# Designing a minibinder against a Lysinibacillus oxidoreductase

The target is an SDR family NAD(P)-dependent oxidoreductase from Lysinibacillus.

Target sequence: MEQQQSGVIVNTSSAAGIQGQPYLGGYAASKQGVIGLTKTAAMEYGPKGIRVNAICPGGVRANMTKGLASSPEENGPLRRLADPTEIANVIAFLISQEASYVNGAVVTIDGGLTS

Starting binder sequence: QSPRNRRVIINNPDFADNLELALRFLAAAAGLDVSEVRDLRVRDSDDDDGPFVRRFVLYDADGNRFEVFFSRDDDFDFDDFR

In silico complex, binder last:
Amino acid sequence: MEQQQSGVIVNTSSAAGIQGQPYLGGYAASKQGVIGLTKTAAMEYGPKGIRVNAICPGGVRANMTKGLASSPEENGPLRRLADPTEIANVIAFLISQEASYVNGAVVTIDGGLTS
Amino acid sequence: QSPRNRRVIINNPDFADNLELALRFLAAAAGLDVSEVRDLRVRDSDDDDGPFVRRFVLYDADGNRFEVFFSRDDDFDFDDFR
């Protein structure tokens, strides 16, 4: 009787998941596919109390190699890379009960890069 | 009485080694502030080729179970959820 399972899935797409990426078509197709999987899973698992959303980060500091430096203009209107905690903050919100009606969403966390 | 189980899957392996973030995600799942988390258990994957890198578990005072899984790839789905 008591299969009291509920849950939250947060998938990681990318800015390339919602716009084209020159020279990285395979990567872009994969990240765009994550969005399709997210929306499909949200519909299928919603009745079981499981919410499924995707995040689309832009450039994130601290995990980049030194050879991948970018200029401020390349990082969108906020003119900087995100701190990893700025991505984690959105993930924590999506997990929380404050996001209880957020399902199948595609949430950009890119400082307006793809706006 | 059967305790409730809430599972969170983060398809982002880059956070798996960050205990502070794991605590934040568990606290978010449980509706607690991070300072209220007391009894965190860590369990690495038993299978190096399995669907997740690391699993964190929290039990609250009522015996409800909250889990955070960090997956190995971008397309881990709930059917692989363990």

All structures and binding outcomes here are computed predictions, not measurements.

## The binder's first strand and helix

What does I9Y/N11Y do in the binder's first strand?

Prediction: The pair is predicted to be harmless but no help, so the starting design remains the incumbent, the best so far. Like the isoleucine before it, Tyr9 pairs with the backbone of target Val8 and Val10. Tyr11 trades a hydrogen bond to target Asn11 for packing against target Ile9 and backbone pairing with Thr12. Reliance on main-chain bonds may explain this tolerance.

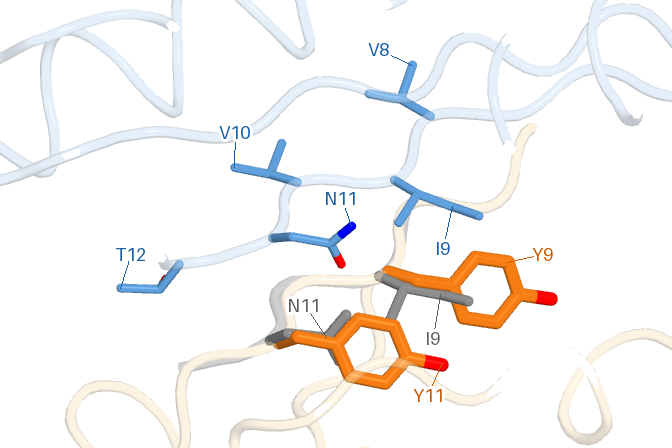
I9Y/N11Y beside target Val8 to Thr12, with old side chains gray, new ones orange and target residues blue. Here and below, any dashes link polar atoms that lie close in one sampled model; only those that persist from model to model count as bonds in the text.

How does N5Y fare, earlier in that strand?

Prediction: This design is predicted to bind better and becomes the incumbent. Binder Asn5 pairs with the backbone of target Gln4 and Ser6. Tyr5 instead lies against target Ser6, Gly7, Val8 and Arg51 and hydrogen-bonds to that arginine. Its broad ring and hydroxyl plausibly repay the lost pairing.

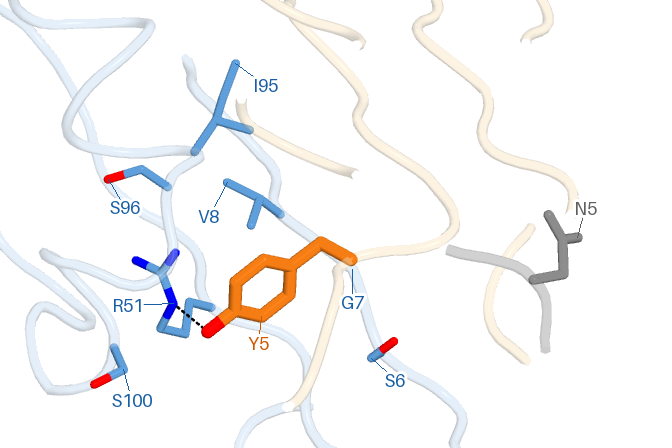
N5Y with target Ser6, Gly7, Val8 and Arg51.

What follows from R24K/A29I in the first helix?

Prediction: The step scores below the incumbent and is dropped. Binder Ile29 gains packing against target Ile95, but Lys24 loses the arginine's hydrogen bond and packing with target Asn89, despite keeping its charge. The binder also shifts, and either change could be responsible.

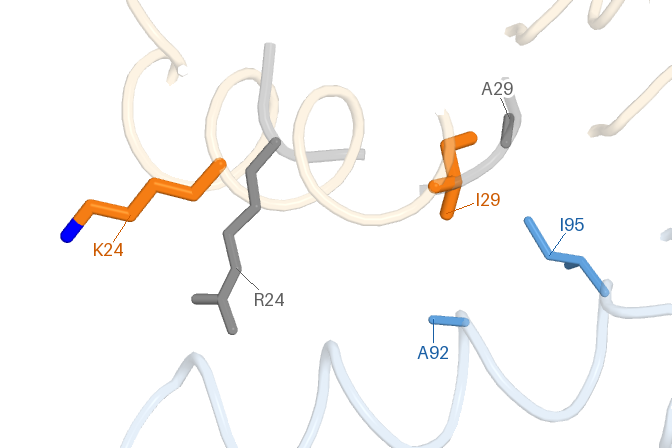
R24K/A29I near target Ala92 and Ile95.

What about F25Y/F78A, in that helix and the C-terminal loop?

Prediction: The predicted effect is neutral, and neither change is kept. Tyr25 retains packing against target Ile91, Ala92 and Ile95 and hydrogen-bonds to the Ala88 backbone. Binder Ala78 still meets target Tyr45 but loses the ring's contacts with target Ile9, Ala41 and Val52. A gain may be masking a loss.

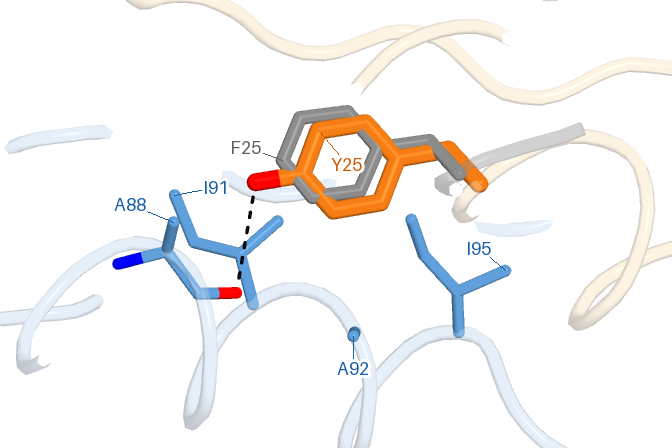
F25Y among target Ala88, Ile91, Ala92 and Ile95.

How does N11Y/A28F, spanning strand and helix, compare?

Prediction: The predicted effect is strongly negative, and the incumbent stays. No reliable bound arrangement emerges, so the new contacts are unknown. Binder Ala28 sits against target Ile95 and Ser96, where a ring may not fit. The earlier tolerance of N11Y points toward A28F without proving it.

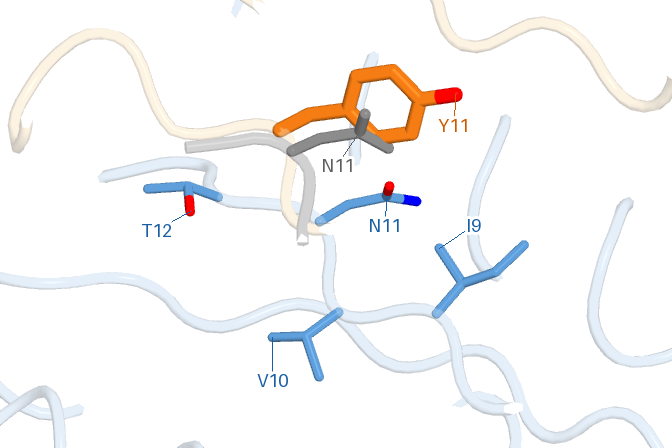
N11Y alongside target Ile9 to Thr12.

## The binder's loops and strand edge

What happens with the loop changes S2P/D74V?

Prediction: The result is expected to be a stronger binder and takes over as incumbent. Binder position 2 touches target Gln97 either way. Asp74 has no lasting partner, whereas Val74 nestles against target Asn11, Val34 and Leu37. A nonpolar group on this largely greasy patch is a likely benefit, although proline could contribute too.

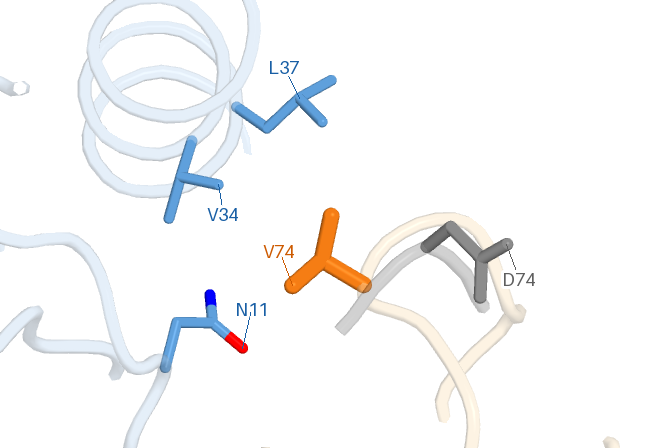
D74V with target Asn11, Val34 and Leu37.

Where does Y5S/F56Y, in the first and third strands, lead?

Prediction: It scores above the incumbent, and both changes carry forward. Ser5 gives up the tyrosine's contacts around target Arg51, restores backbone pairing with Gln4 and Ser6, touches Gln3 and hydrogen-bonds to Gln5. A small hydroxyl group may suit this polar stretch better than the original amide. Binder position 56 makes no stable target contact before or after, though an indirect effect is possible.

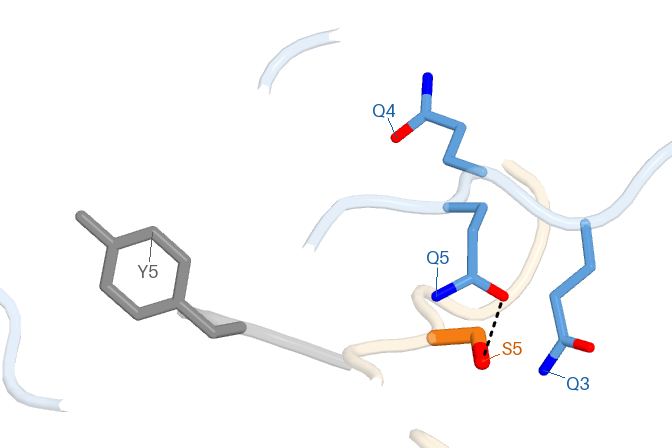
Y5S beside target Gln3, Gln4 and Gln5.

What if R7N/R24E replaces arginines in the strand and helix?

Prediction: The variant is predicted to bind far worse and is discarded. Binder Asn7 keeps backbone pairing with target Val8 but loses Gln5 and Ser6. Glu24 abandons the arginine's contacts with target Asn89 and Ala92. With both sites disturbed, the blame cannot be divided.

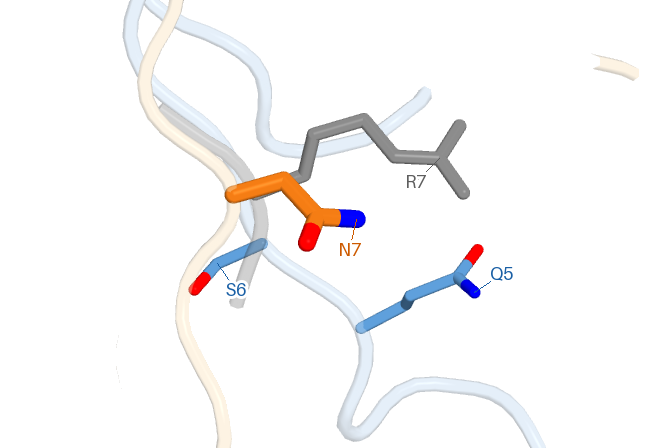
R7N next to target Gln5 and Ser6.

What does D79A do in the C-terminal loop?

Prediction: This change is predicted to be harmful and is not kept. Binder Asp79 only grazes target Lys48, and alanine has no regular partner. The contacts explain little, though longer-range attraction between opposite charges may be lost.

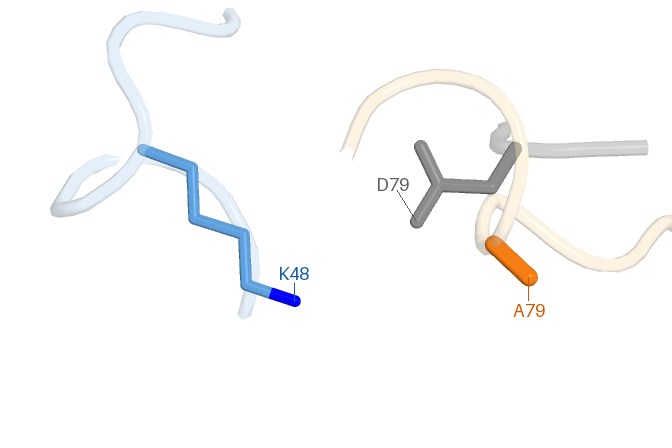
D79A near target Lys48.

## The binder's helix face and C-terminal loop

How does R24Y/F76V affect the helix and loop?

Prediction: The step scores far below the incumbent, which stands. Tyr24 preserves the contacts with target Asn89 and Ala92. Val76 loses the phenylalanine's packing against target Ile9, the binder moves, and its Val74 leaves target Asn11 and Val34. Disrupted loop packing is a plausible cause, but neither change is tested alone.

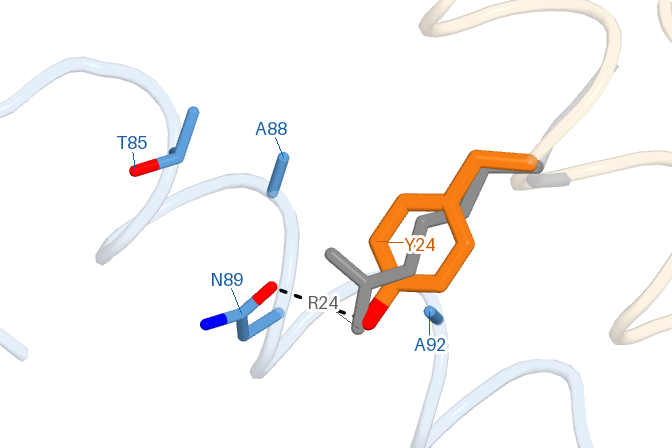
R24Y with target Thr85, Ala88, Asn89 and Ala92.

What comes of Q1I/F25V, at the N-terminus and in the helix?

Prediction: A much weaker binder is expected, so both changes are dropped. Binder position 1 stays unengaged. Phe25 spans target Ala88, Ile91, Ala92 and Ile95, while Val25 reaches only Ile91. Valine is probably too short to cover this nonpolar surface.

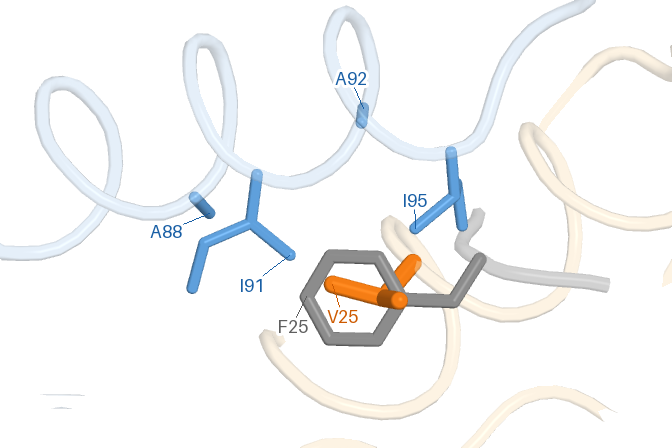
F25V facing target Ala88, Ile91, Ala92 and Ile95.

And F78P on its own, in the loop?

Prediction: The predicted effect is negative, and Phe78 stays. The phenylalanine contacts target Gly7, Ile9, Tyr45 and Ile50, and its backbone hydrogen-bonds to Tyr45. Proline keeps only the Tyr45 packing. Since alanine is tolerated here alongside F25Y, proline's backbone constraints may matter as well as its size.

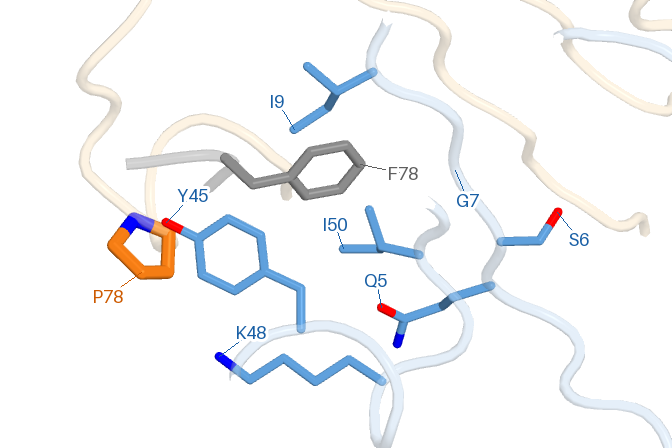
F78P with target Gly7, Ile9, Tyr45 and Ile50.

What does Q1E/D79E do near the chain's ends?

Prediction: It scores about level with the incumbent and is not adopted. Binder Glu1 finds no partner, while the longer Glu79 forms a salt bridge with target Lys48. Binder Ser5 and Arg7 lose their contacts with target Gln5, perhaps offsetting any gain.

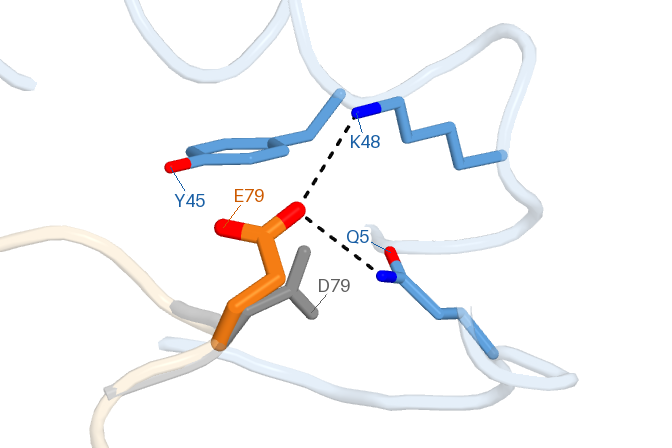
D79E near target Gln5, Tyr45 and Lys48.

How does the helix respond to R24V alone?

Prediction: The change is predicted to be very harmful and is rejected. Binder Arg24 hydrogen-bonds to target Asn89 and rests against Asn89 and Ala92, and valine does neither. It likely lacks the reach and polar tip required, and its branched shape is also less comfortable in a helix.

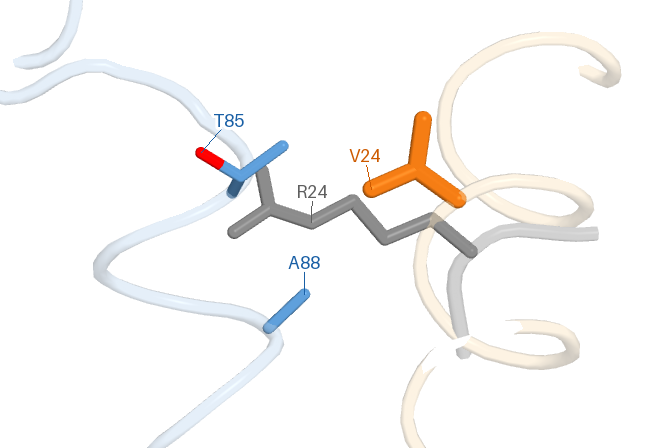
R24V near target Thr85 and Ala88.

## The nonpolar patch and its neighbors

What happens when I10E/R24V adds a strand change to that valine?

Prediction: The design is predicted to bind far worse than the incumbent and is set aside. It cannot be placed reliably on the target. Binder Ile10 normally touches target Ile91, where burying a charge should be costly, but R24V is damaging enough alone to obscure the role of I10E.

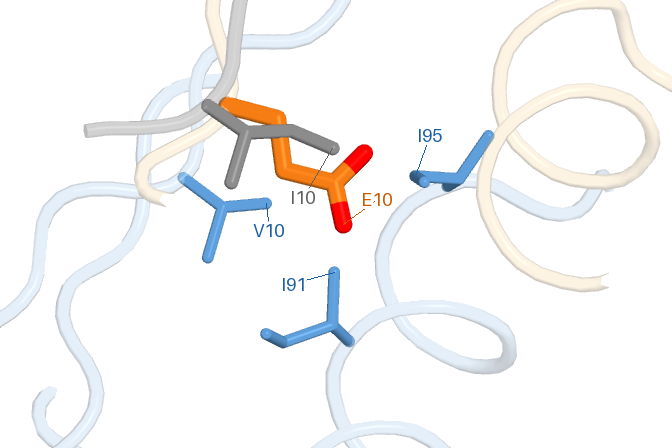
I10E with target Val10, Ile91 and Ile95.

What about F15I/F25M, in the helix and the loop preceding it?

Prediction: The predicted effect is large and negative, so both phenylalanines stay. Binder Phe15 covers target Pro84, Ile87, Ala88 and Ile91, whereas Ile15 meets only Ala88. Met25 keeps the same partners as Phe25. Lost coverage at position 15 is the visible difference, though flexible methionine may also pack less well than a ring.

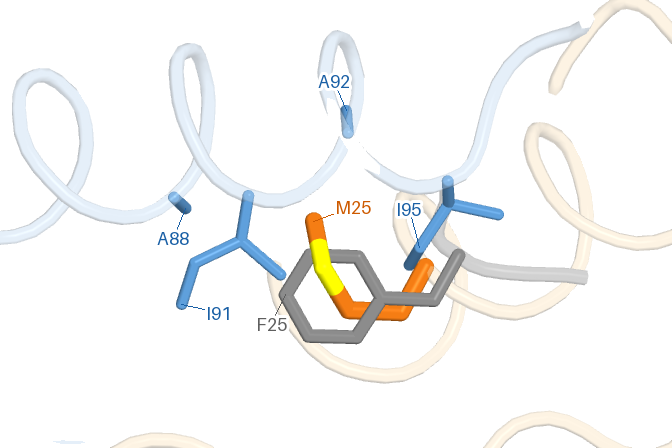
F25M among target Ala88, Ile91, Ala92 and Ile95.

How does S5R/F25H fare across the strand and helix?

Prediction: This is expected to be a far weaker binder, and the incumbent holds. Arg5 loses the serine's hydrogen bonds and merely brushes target Ser6. His25 scarcely reaches target Ala88, suggesting that a polar ring suits this patch poorly. Either loss could drive the result.

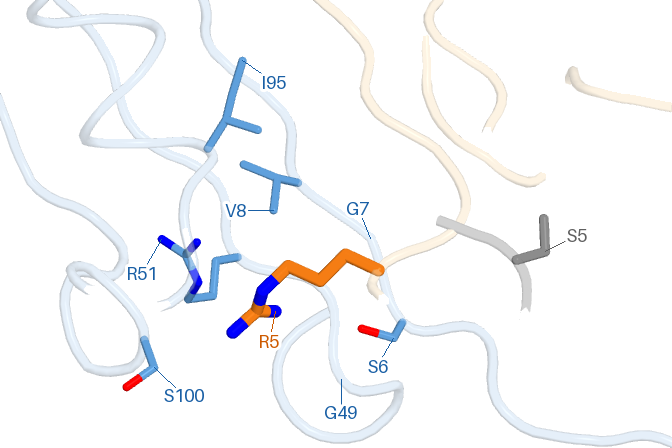
S5R beside target Ser6, Gly7, Val8 and Arg51.

## The whole interface

The best design carries S2P/N5S/F56Y/D74V relative to the start. It is predicted to bind far better, with a confidently modelled interface.

Final binder sequence: QPPRSRRVIINNPDFADNLELALRFLAAAAGLDVSEVRDLRVRDSDDDDGPFVRRYVLYDADGNRFEVFFSRDVDFDFDDFR

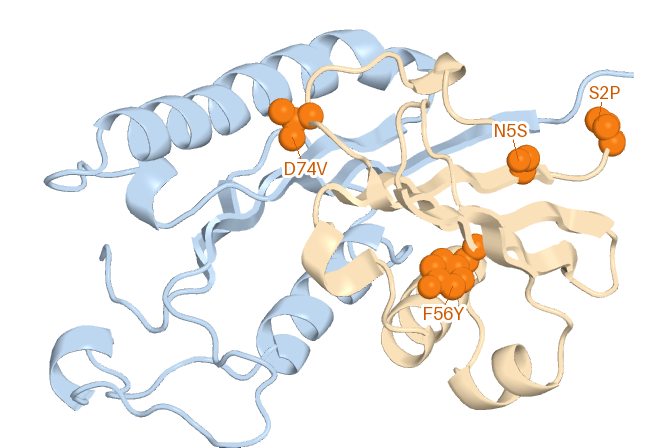
The final complex, with the target pale blue, the binder pale orange and side chains that differ from the start as orange spheres.

The predictions favor a binder strand whose positions 5, 7, 9 and 11 pair with the target backbone from Gln4 to Thr12, with a small, polar serine at 5 in the best design. They favor broad nonpolar coverage of the target helix from Pro84 to Ile95, supplied by aromatic rings at binder positions 15 and 25 and supported by Val8, Ile10, Leu21 and a small Ala28. Binder Arg24 is the preferred partner for target Asn89. In the binder's C-terminal loop, they favor nonpolar Val74, Phe76 and Phe78, with an acidic residue at 79.

Single changes argue against valine at binder position 24, proline at 78 and alanine at 79. Paired changes suggest, less certainly, avoiding smaller side chains at 15 and 76, valine or histidine at 25, bulk at 28 and charge at 10.